Fitting a nanobody to a helical face of a Pseudomonas type III secretion protein

The chemical problem at this site was one of mixed character. The target, a type III secretion protein from Pseudomonas, presented a helical surface where glutamates and histidines lay among valines and leucines. A binder had to cover the greasy side chains without stranding their polar neighbors, which pay a price when stripped of water. Every structure and every shift in binding described here came from computation, and none was checked by experiment.

The target sequence was: MPLTALAQIKQRRLQRAEREARNQLALLQAAEQAEAKAVDAHLAFQRGSREEQQRLFAAHVGQLIDCRALEHWRRQVSLLGEREASLHGQVVACTEALARRYTAHQQAQAQLAQTRQKRDSFVQLRDEAHQRATRLAECRQELELEEHCLHGGLQP

The starting nanobody was: QVQLQESGGGLVQPGGSLRLSCAASGSISSMYRLGWYRQDPGKGRELVALIYSGGSTLYAGSVKGRFTISRDNAKNTVYLEMSSLKPEDTAVYYCNALRRLSSGLSEFFWGQGTQVTVSS

Predicted structure:
Amino acid sequence: MPLTALAQIKQRRLQRAEREARNQLALLQAAEQAEAKAVDAHLAFQRGSREEQQRLFAAHVGQLIDCRALEHWRRQVSLLGEREASLHGQVVACTEALARRYTAHQQAQAQLAQTRQKRDSFVQLRDEAHQRATRLAECRQELELEEHCLHGGLQP
Amino acid sequence: QVQLQESGGGLVQPGGSLRLSCAASGSISSMYRLGWYRQDPGKGRELVALIYSGGSTLYAGSVKGRFTISRDNAKNTVYLEMSSLKPEDTAVYYCNALRRLSSGLSEFFWGQGTQVTVSS
Repeated sequence: MPLTALAQIKQRRLQRAEREARNQLALLQAAEQAEAKAVDAHLAFQRGSREEQQRLFAAHVGQLIDCRALEHWRRQVSLLGEREASLHGQVVACTEALARRYTAHQQAQAQLAQTRQKRDSFVQLRDEAHQRATRLAECRQELELEEHCLHGGLQP
Repeated sequence: QVQLQESGGGLVQPGGSLRLSCAASGSISSMYRLGWYRQDPGKGRELVALIYSGGSTLYAGSVKGRFTISRDNAKNTVYLEMSSLKPEDTAVYYCNALRRLSSGLSEFFWGQGTQVTVSS
């Protein structure tokens, strides 16, 4: 296989690894944004839920017990708990997905580094072989010219 | 840039306790989130506990009530206090830190892991 064709193959492989690394970085960044949104929503809800439960409790202090009001209060507290559990689940899921994306990103970076090193090593060896061949051809041509001149100069 | 080093892992009997430490080479007070993950061989990393810059904590359901995450910003150290350990808690435990940059990007830092084995 010609060295030029092999060099083009190595360059195309490097370009594919570069694209994959960019793709994995974009996926990692999207997962970071998703996790941050889930965390912000969960923390904000915890603060608001704590305040709302305190407000609901204070509204019942000193009140005569009404079965309808008590059932409404219990239902409101239960809904707050269900919403928090949902947000907690989202944080866990996003956090685990982010860890997976970080691992994939690191793998893509390692593959890119390996592919670049292989291309660079090939190019260096190719250039060294070319330089040796060029020097040998120049030396051979100089010796042929010197022999030609010496023999021609000896001939009348 | 920030290096994390876990310590405190080991072999413990069921019902026992361990305290994991994670020392950071830089300030942890600027971190958005610090945490612990764990990993069984051949599986992905599972969230164990998180502590946020505001002090809020979050635990996986399987460890809630048994594990406590805390931080000491002066010592640049994150802790995981584990009690009532079960054989299913056996894993390599990894410390994690996440820093938000002003650009909106995040930097992740992972430790090398410390083995925790719960076996009778």

Residues are numbered sequentially along each chain, not by an antibody scheme. At the outset, the binder's Arg33 in CDR1 formed a salt bridge with target Glu35. Its CDR2 lay against target Val39, Leu43, His88 and Val91, while CDR3 reached target Glu32, Leu98 and Tyr102. The framework took part too, with Tyr37, Leu47 and Trp110 covering the target from Val92 to Tyr102. Each trial made one or more swaps in the parent, meaning the best design up to that point, and was judged against it.

In trial 1, Arg33 to Tyr in CDR1 and Ser56 to Met in CDR2, introduced together, gave a greatly improved predicted affinity. Position 33 gave up its salt bridge to target Glu35 and instead laid a ring against target Thr95. Glu35 was not left alone, because the binder's Tyr32 now rested against it and made a hydrogen bond, while framework Leu47 added contact with target Glu96. Met56 met target Leu43 as the serine had, but with a longer, nonpolar side chain that plausibly suited a leucine better. The credit could not be divided between the swaps, and both were carried into the new parent.

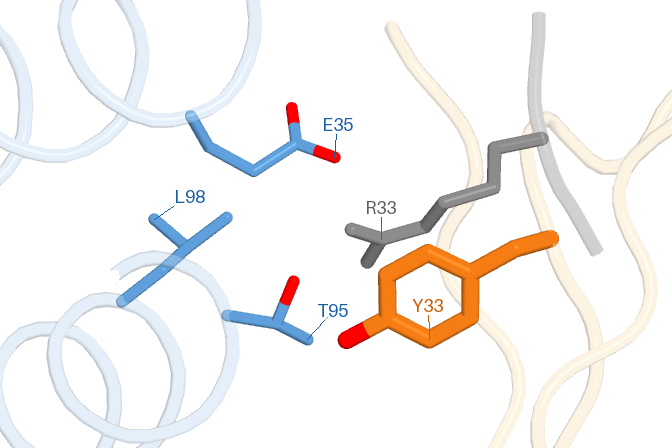
Arg33 to Tyr is shown with target Glu35, Thr95 and Leu98, with the old side chain in gray, the new one in orange and target residues in blue. The close-ups each come from a single predicted structure, whose polar contacts are dashed; some don't hold up in repeat predictions, and the text doesn't count them.

In trial 2, with Ser106 to His in CDR3, the modelled interaction with the target suffered. The serine had made hydrogen bonds to target Glu32, including through the backbone. Histidine merely leaned against Glu32 and Leu98, so the likely cost was trading well-aimed polar bonds for bulk beside a carboxylate. A new hydrogen bond from binder Tyr52 to target Glu35 did not make up for it, and Ser106 stayed.

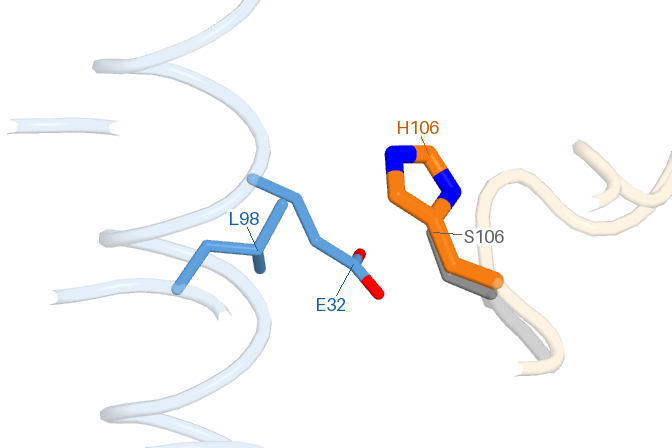
Ser106 to His is shown with target Glu32 and Leu98.

In trial 3, Leu58 to Thr with Tyr59 to Glu, both in CDR2, was predicted to be neutral for binding. Leu58 had sat against target His88 and Val91, whereas the shorter threonine only grazed those residues and Val92. Glu59 kept the hydrogen bond to His88, as one might expect of a bond made by the backbone. The bond from binder Tyr52 to target Glu35 appeared again and may have offset the looser fit. Neither swap was kept.

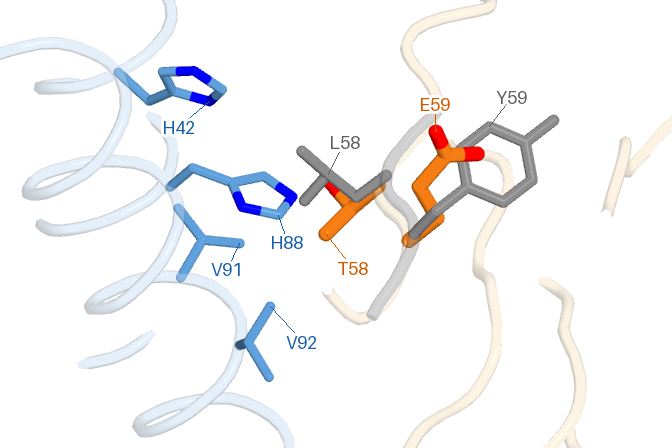
Leu58 to Thr and Tyr59 to Glu are shown with target His42, His88, Val91 and Val92.

Trial 4 combined Tyr32 to Arg in CDR1 with Phe108 to Asn in CDR3, which worsened predicted binding severely. The variant could not be placed reliably on the target, so only the old contacts offered clues. Tyr32 had given target Glu35 a ring and a hydrogen bond, and Phe108 had covered target Leu98, Ala99 and Tyr102. A small polar amide is a poor match for such a nonpolar patch, and a flexible arginine need not reproduce a tyrosine's geometry. Either swap, or both, could have been responsible, and the parent stood.

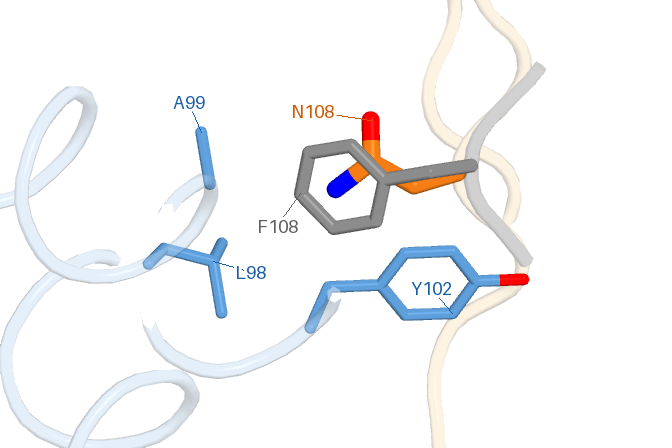
Phe108 to Asn is shown with target Leu98, Ala99 and Tyr102.

The takeaway from trial 5, Tyr59 to Gly in CDR2 with Leu105 to Phe in CDR3, was that computed binding held steady. Even glycine preserved the backbone hydrogen bond to target His88, again suggesting that the side chain at 59 mattered little. Leu105 had only brushed target Leu25, Gln29 and Glu32, while phenylalanine settled against target Leu25 and His105. That added contact brought no net gain, nor did the return of the bond from binder Tyr52 to target Glu35. The parent was unchanged.

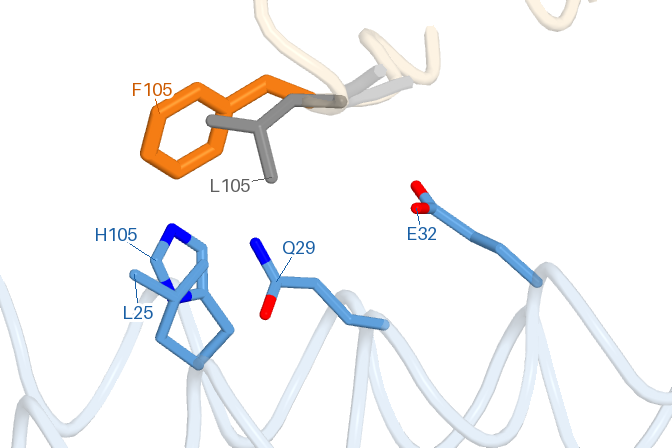
Leu105 to Phe is shown with target Leu25, Gln29, Glu32 and His105.

When Arg100 to Trp and Ser106 to Asp were made in CDR3 in trial 6, predicted recognition of the target deteriorated sharply. No trustworthy arrangement of the complex emerged. In the parent, Arg100 formed a salt bridge with target Glu35 and Ser106 bonded to target Glu32. The swaps put a bulky ring near one glutamate and a negative charge near the other, so crowding and repulsion were both plausible, though they could not be told apart. Both were discarded.

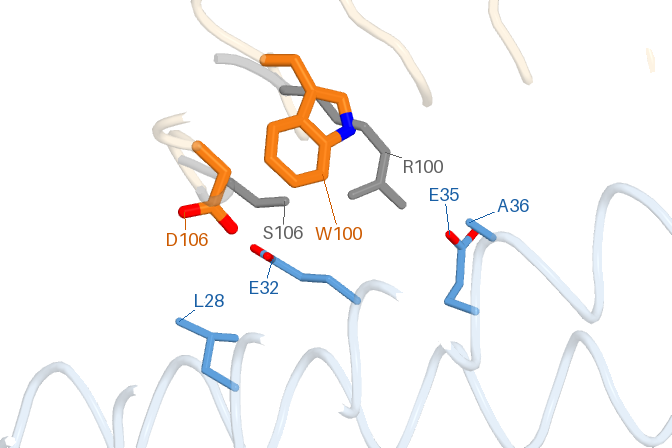
Arg100 to Trp and Ser106 to Asp are shown with target Leu28, Glu32, Glu35 and Ala36, with the variant laid onto the parent's pose.

Introduced alone in trial 7, Tyr32 to Phe left the predicted affinity badly compromised. This CDR1 swap kept the ring that had rested on target Glu35 and removed only the hydroxyl, yet the binder no longer found a dependable position. The natural inference was that the hydrogen bond to Glu35 helped to anchor the complex. Tyr32 remained.

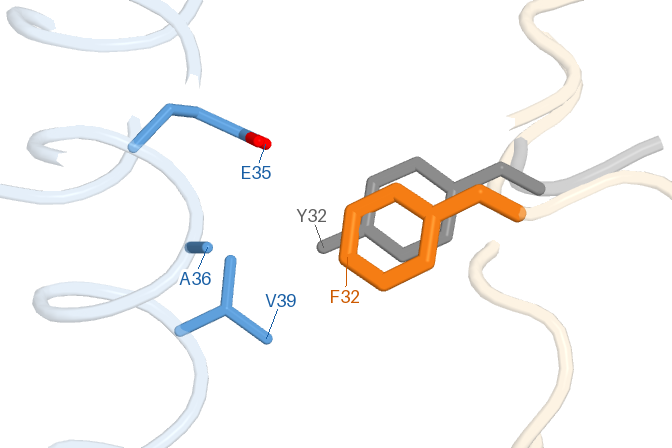
Tyr32 to Phe is shown with target Glu35, Ala36 and Val39.

In trial 8, with Leu58 to Tyr in CDR2, the modelled interaction benefited. The tyrosine kept the leucine's contacts with target His88 and Val91 and also reached target His42, lying against it and forming a hydrogen bond. A ring with a polar tip seemed well suited to this mix of histidine and valine. Elsewhere, binder Tyr37 gained a hydrogen bond to the backbone of target Thr95, and binder Tyr52 bonded to both Glu35 and Thr95. The backbone bonds from binder Tyr59 to His88 and from binder Ser106 to Glu32 were lost, so the gain may have reflected a wider resettling. This variant became the parent.

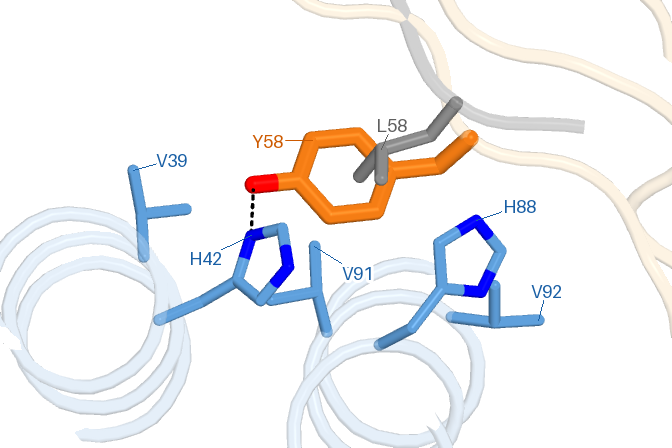
Leu58 to Tyr is shown with target Val39, His42, His88, Val91 and Val92.

In trial 9, Leu105 to Gln in CDR3 was neutral for predicted binding. In this parent the leucine had no lasting contact with the target, and glutamine made none either, which fitted a peripheral position. The bond from binder Tyr37 to the backbone of target Thr95 disappeared without evident cost. The swap was not adopted.

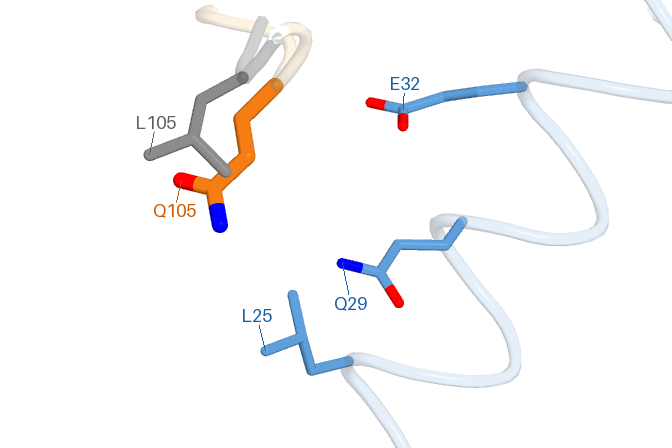
Leu105 to Gln is shown with target Leu25, Gln29 and Glu32.

Trial 10 tested Gly55 to Asp in CDR2, which made computed binding much worse. Gly55 had no consistent contact with the target and the variant had no reliable placement, so contacts did not explain the result. Glycine may have allowed a loop shape that aspartate disfavored, or the charge may have been unwelcome near an acidic surface. Gly55 was retained.

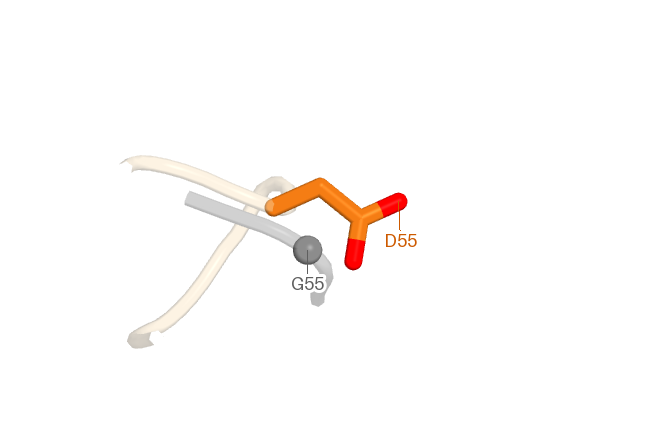
Gly55 to Asp is shown, with no target residue close enough to be drawn.

For trial 11, Tyr33 to Phe in CDR1 with Arg100 to Lys in CDR3, the upshot was that predicted binding stayed about level. Phe33 lay against target Thr95 just as the tyrosine had, suggesting that the ring was what mattered there. Lys100 kept the positive charge but lost the salt bridge to target Glu35. That bridge therefore looked dispensable in this setting, and its loss alone seemed an unlikely explanation for trial 6. The parent carried on unchanged.

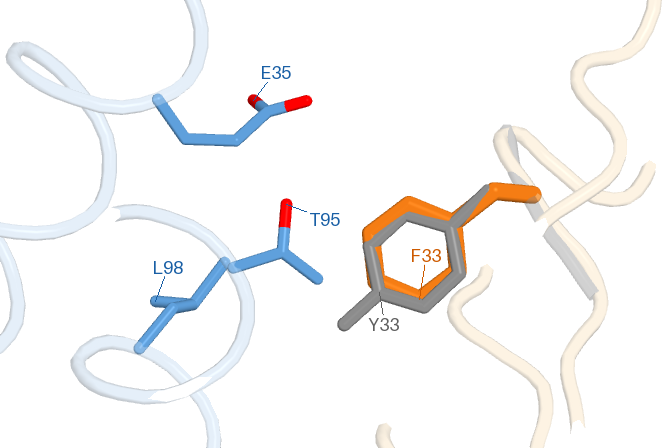
Tyr33 to Phe is shown with target Glu35, Thr95 and Leu98.

With Gly54 to Asn made in CDR2 in trial 12, recognition of the target was predicted to continue essentially unaltered. Neither residue engaged the target in any sustained way, although binder Tyr59 regained its backbone bond to target His88. This position apparently had room for a small neutral side chain, but the swap was not taken forward.

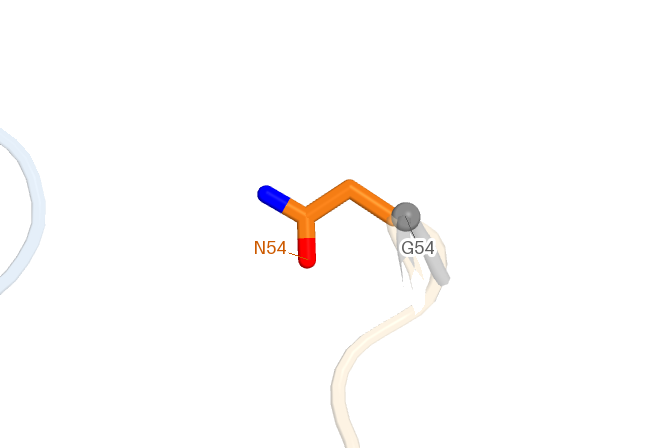
Gly54 to Asn is shown, with no target residue close enough to be drawn.

In trial 13, Tyr32 to Phe, now introduced into the parent carrying Tyr58, gave a weaker predicted affinity. This time the complex held together, but Phe32 lost the hydrogen bond to target Glu35 and scarcely reached it. Binder Tyr37 and Tyr52 also lost their bonds to target Thr95, while binder Leu105 picked up target Leu25. The penalty was milder than in trial 7, perhaps because Tyr58 steadied the binder, but the hydroxyl was favored in both backgrounds and was kept.

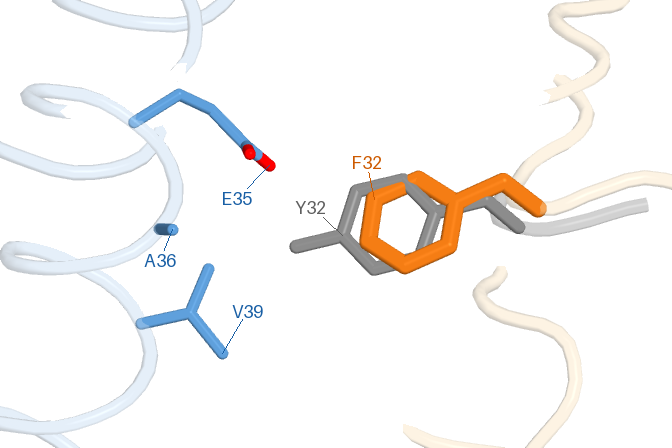
Tyr32 to Phe is shown with target Glu35, Ala36 and Val39.

In trial 14, with Tyr58 to His in CDR2, the modelled interaction suffered heavily. The tyrosine had spanned target His42, His88 and Val91, and without it the binder could not be positioned with confidence. Imidazole is shorter and more polar, so it may have missed the bond to His42 while covering Val91 poorly. Size alone was an unlikely cause, since threonine had been tolerated in trial 3. Tyr58 stayed.

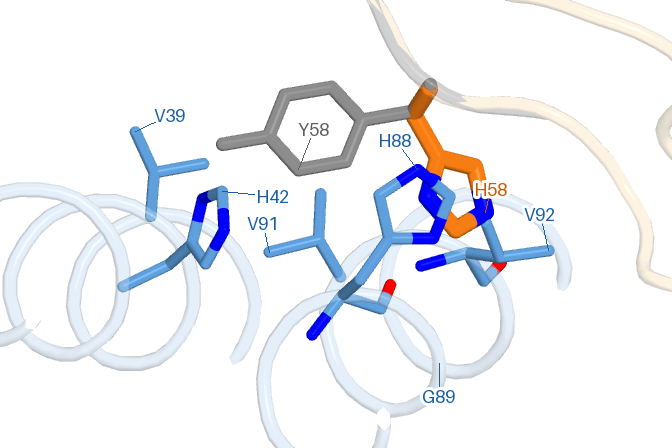
Tyr58 to His is shown with target Val39, His42, His88, Val91 and Val92, with the variant laid onto the parent's pose.

In trial 15, Tyr58 to Arg was strongly unfavorable for predicted binding. Again there was no credible complex to inspect. Arginine had the length to reach target His42, but it would have brought a charged group among histidines and valines, where burial was presumably costly. The parent kept its tyrosine.

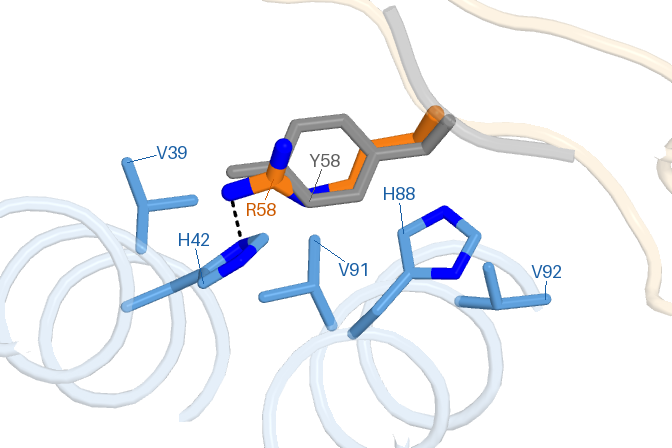
Tyr58 to Arg is shown with target Val39, His42, His88, Val91 and Val92.

Trial 16 made Tyr52 to Asn in CDR2, which worsened computed binding. Tyr52 had linked target Glu35 and Thr95 through hydrogen bonds while resting on target Val39. Asn52 held no stable contact, and the binder adopted a different pose. The amide was probably too short to bridge those residues and too polar to replace the ring, and the swap was dropped.

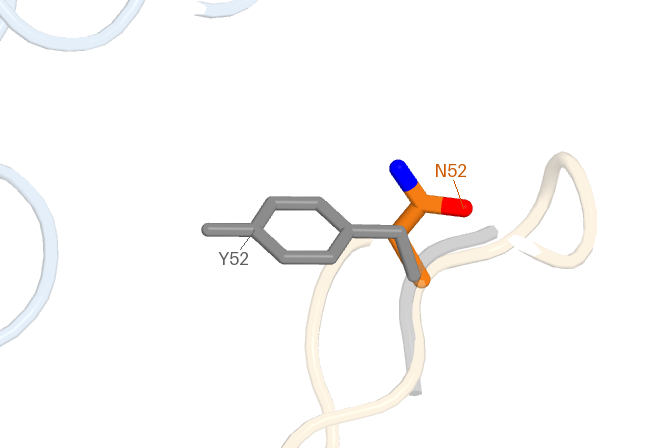
Tyr52 to Asn is shown with the old binder laid onto the new pose, and no target residue is close enough to be drawn.

The best design overall was the one from trial 8, carrying Arg33 to Tyr, Ser56 to Met and Leu58 to Tyr. It was predicted to bind far better than the starting nanobody, although confidence in its modelled interface was only moderate.

Its sequence was: QVQLQESGGGLVQPGGSLRLSCAASGSISSMYYLGWYRQDPGKGRELVALIYSGGMTYYAGSVKGRFTISRDNAKNTVYLEMSSLKPEDTAVYYCNALRRLSSGLSEFFWGQGTQVTVSS

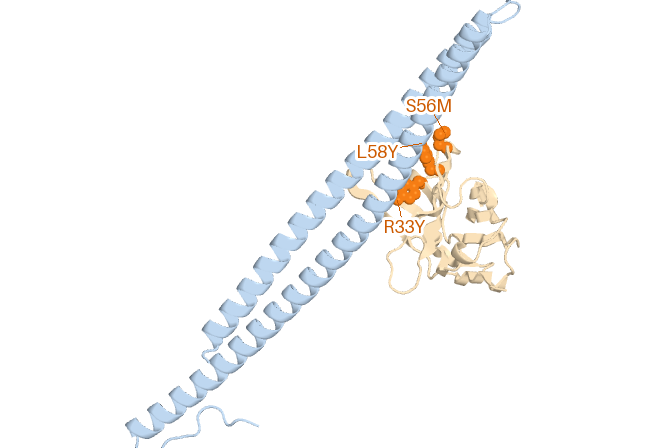
The whole final complex is shown with the target in pale blue, the binder in pale orange and the side chains that differ from the start as orange spheres.

For this target, the predictions favored tyrosines that could both cover a surface and bond to it: binder Tyr32 at target Glu35, Tyr52 between Glu35, Val39 and Thr95, and Tyr58 against His42, His88 and Val91. They also favored an aromatic ring at binder position 33 over target Thr95 together with methionine at 56 beside target Leu43, a pair whose benefit was never separated. Binder Tyr37, Leu47, Leu50, Phe108 and Trp110 supplied the largely nonpolar cover from target Val92 to Tyr102, though none was tested alone. Serine was preferred to histidine at binder position 106, while positions 54, 59 and 105 tolerated the swaps tried, and Arg100 appeared replaceable by lysine. The predictions argued against removing the hydroxyl at 32, shortening 52 to asparagine, placing histidine or arginine at 58, and putting aspartate at 55. The pairings of Arg32 with Asn108 and of Trp100 with Asp106 were also disfavored.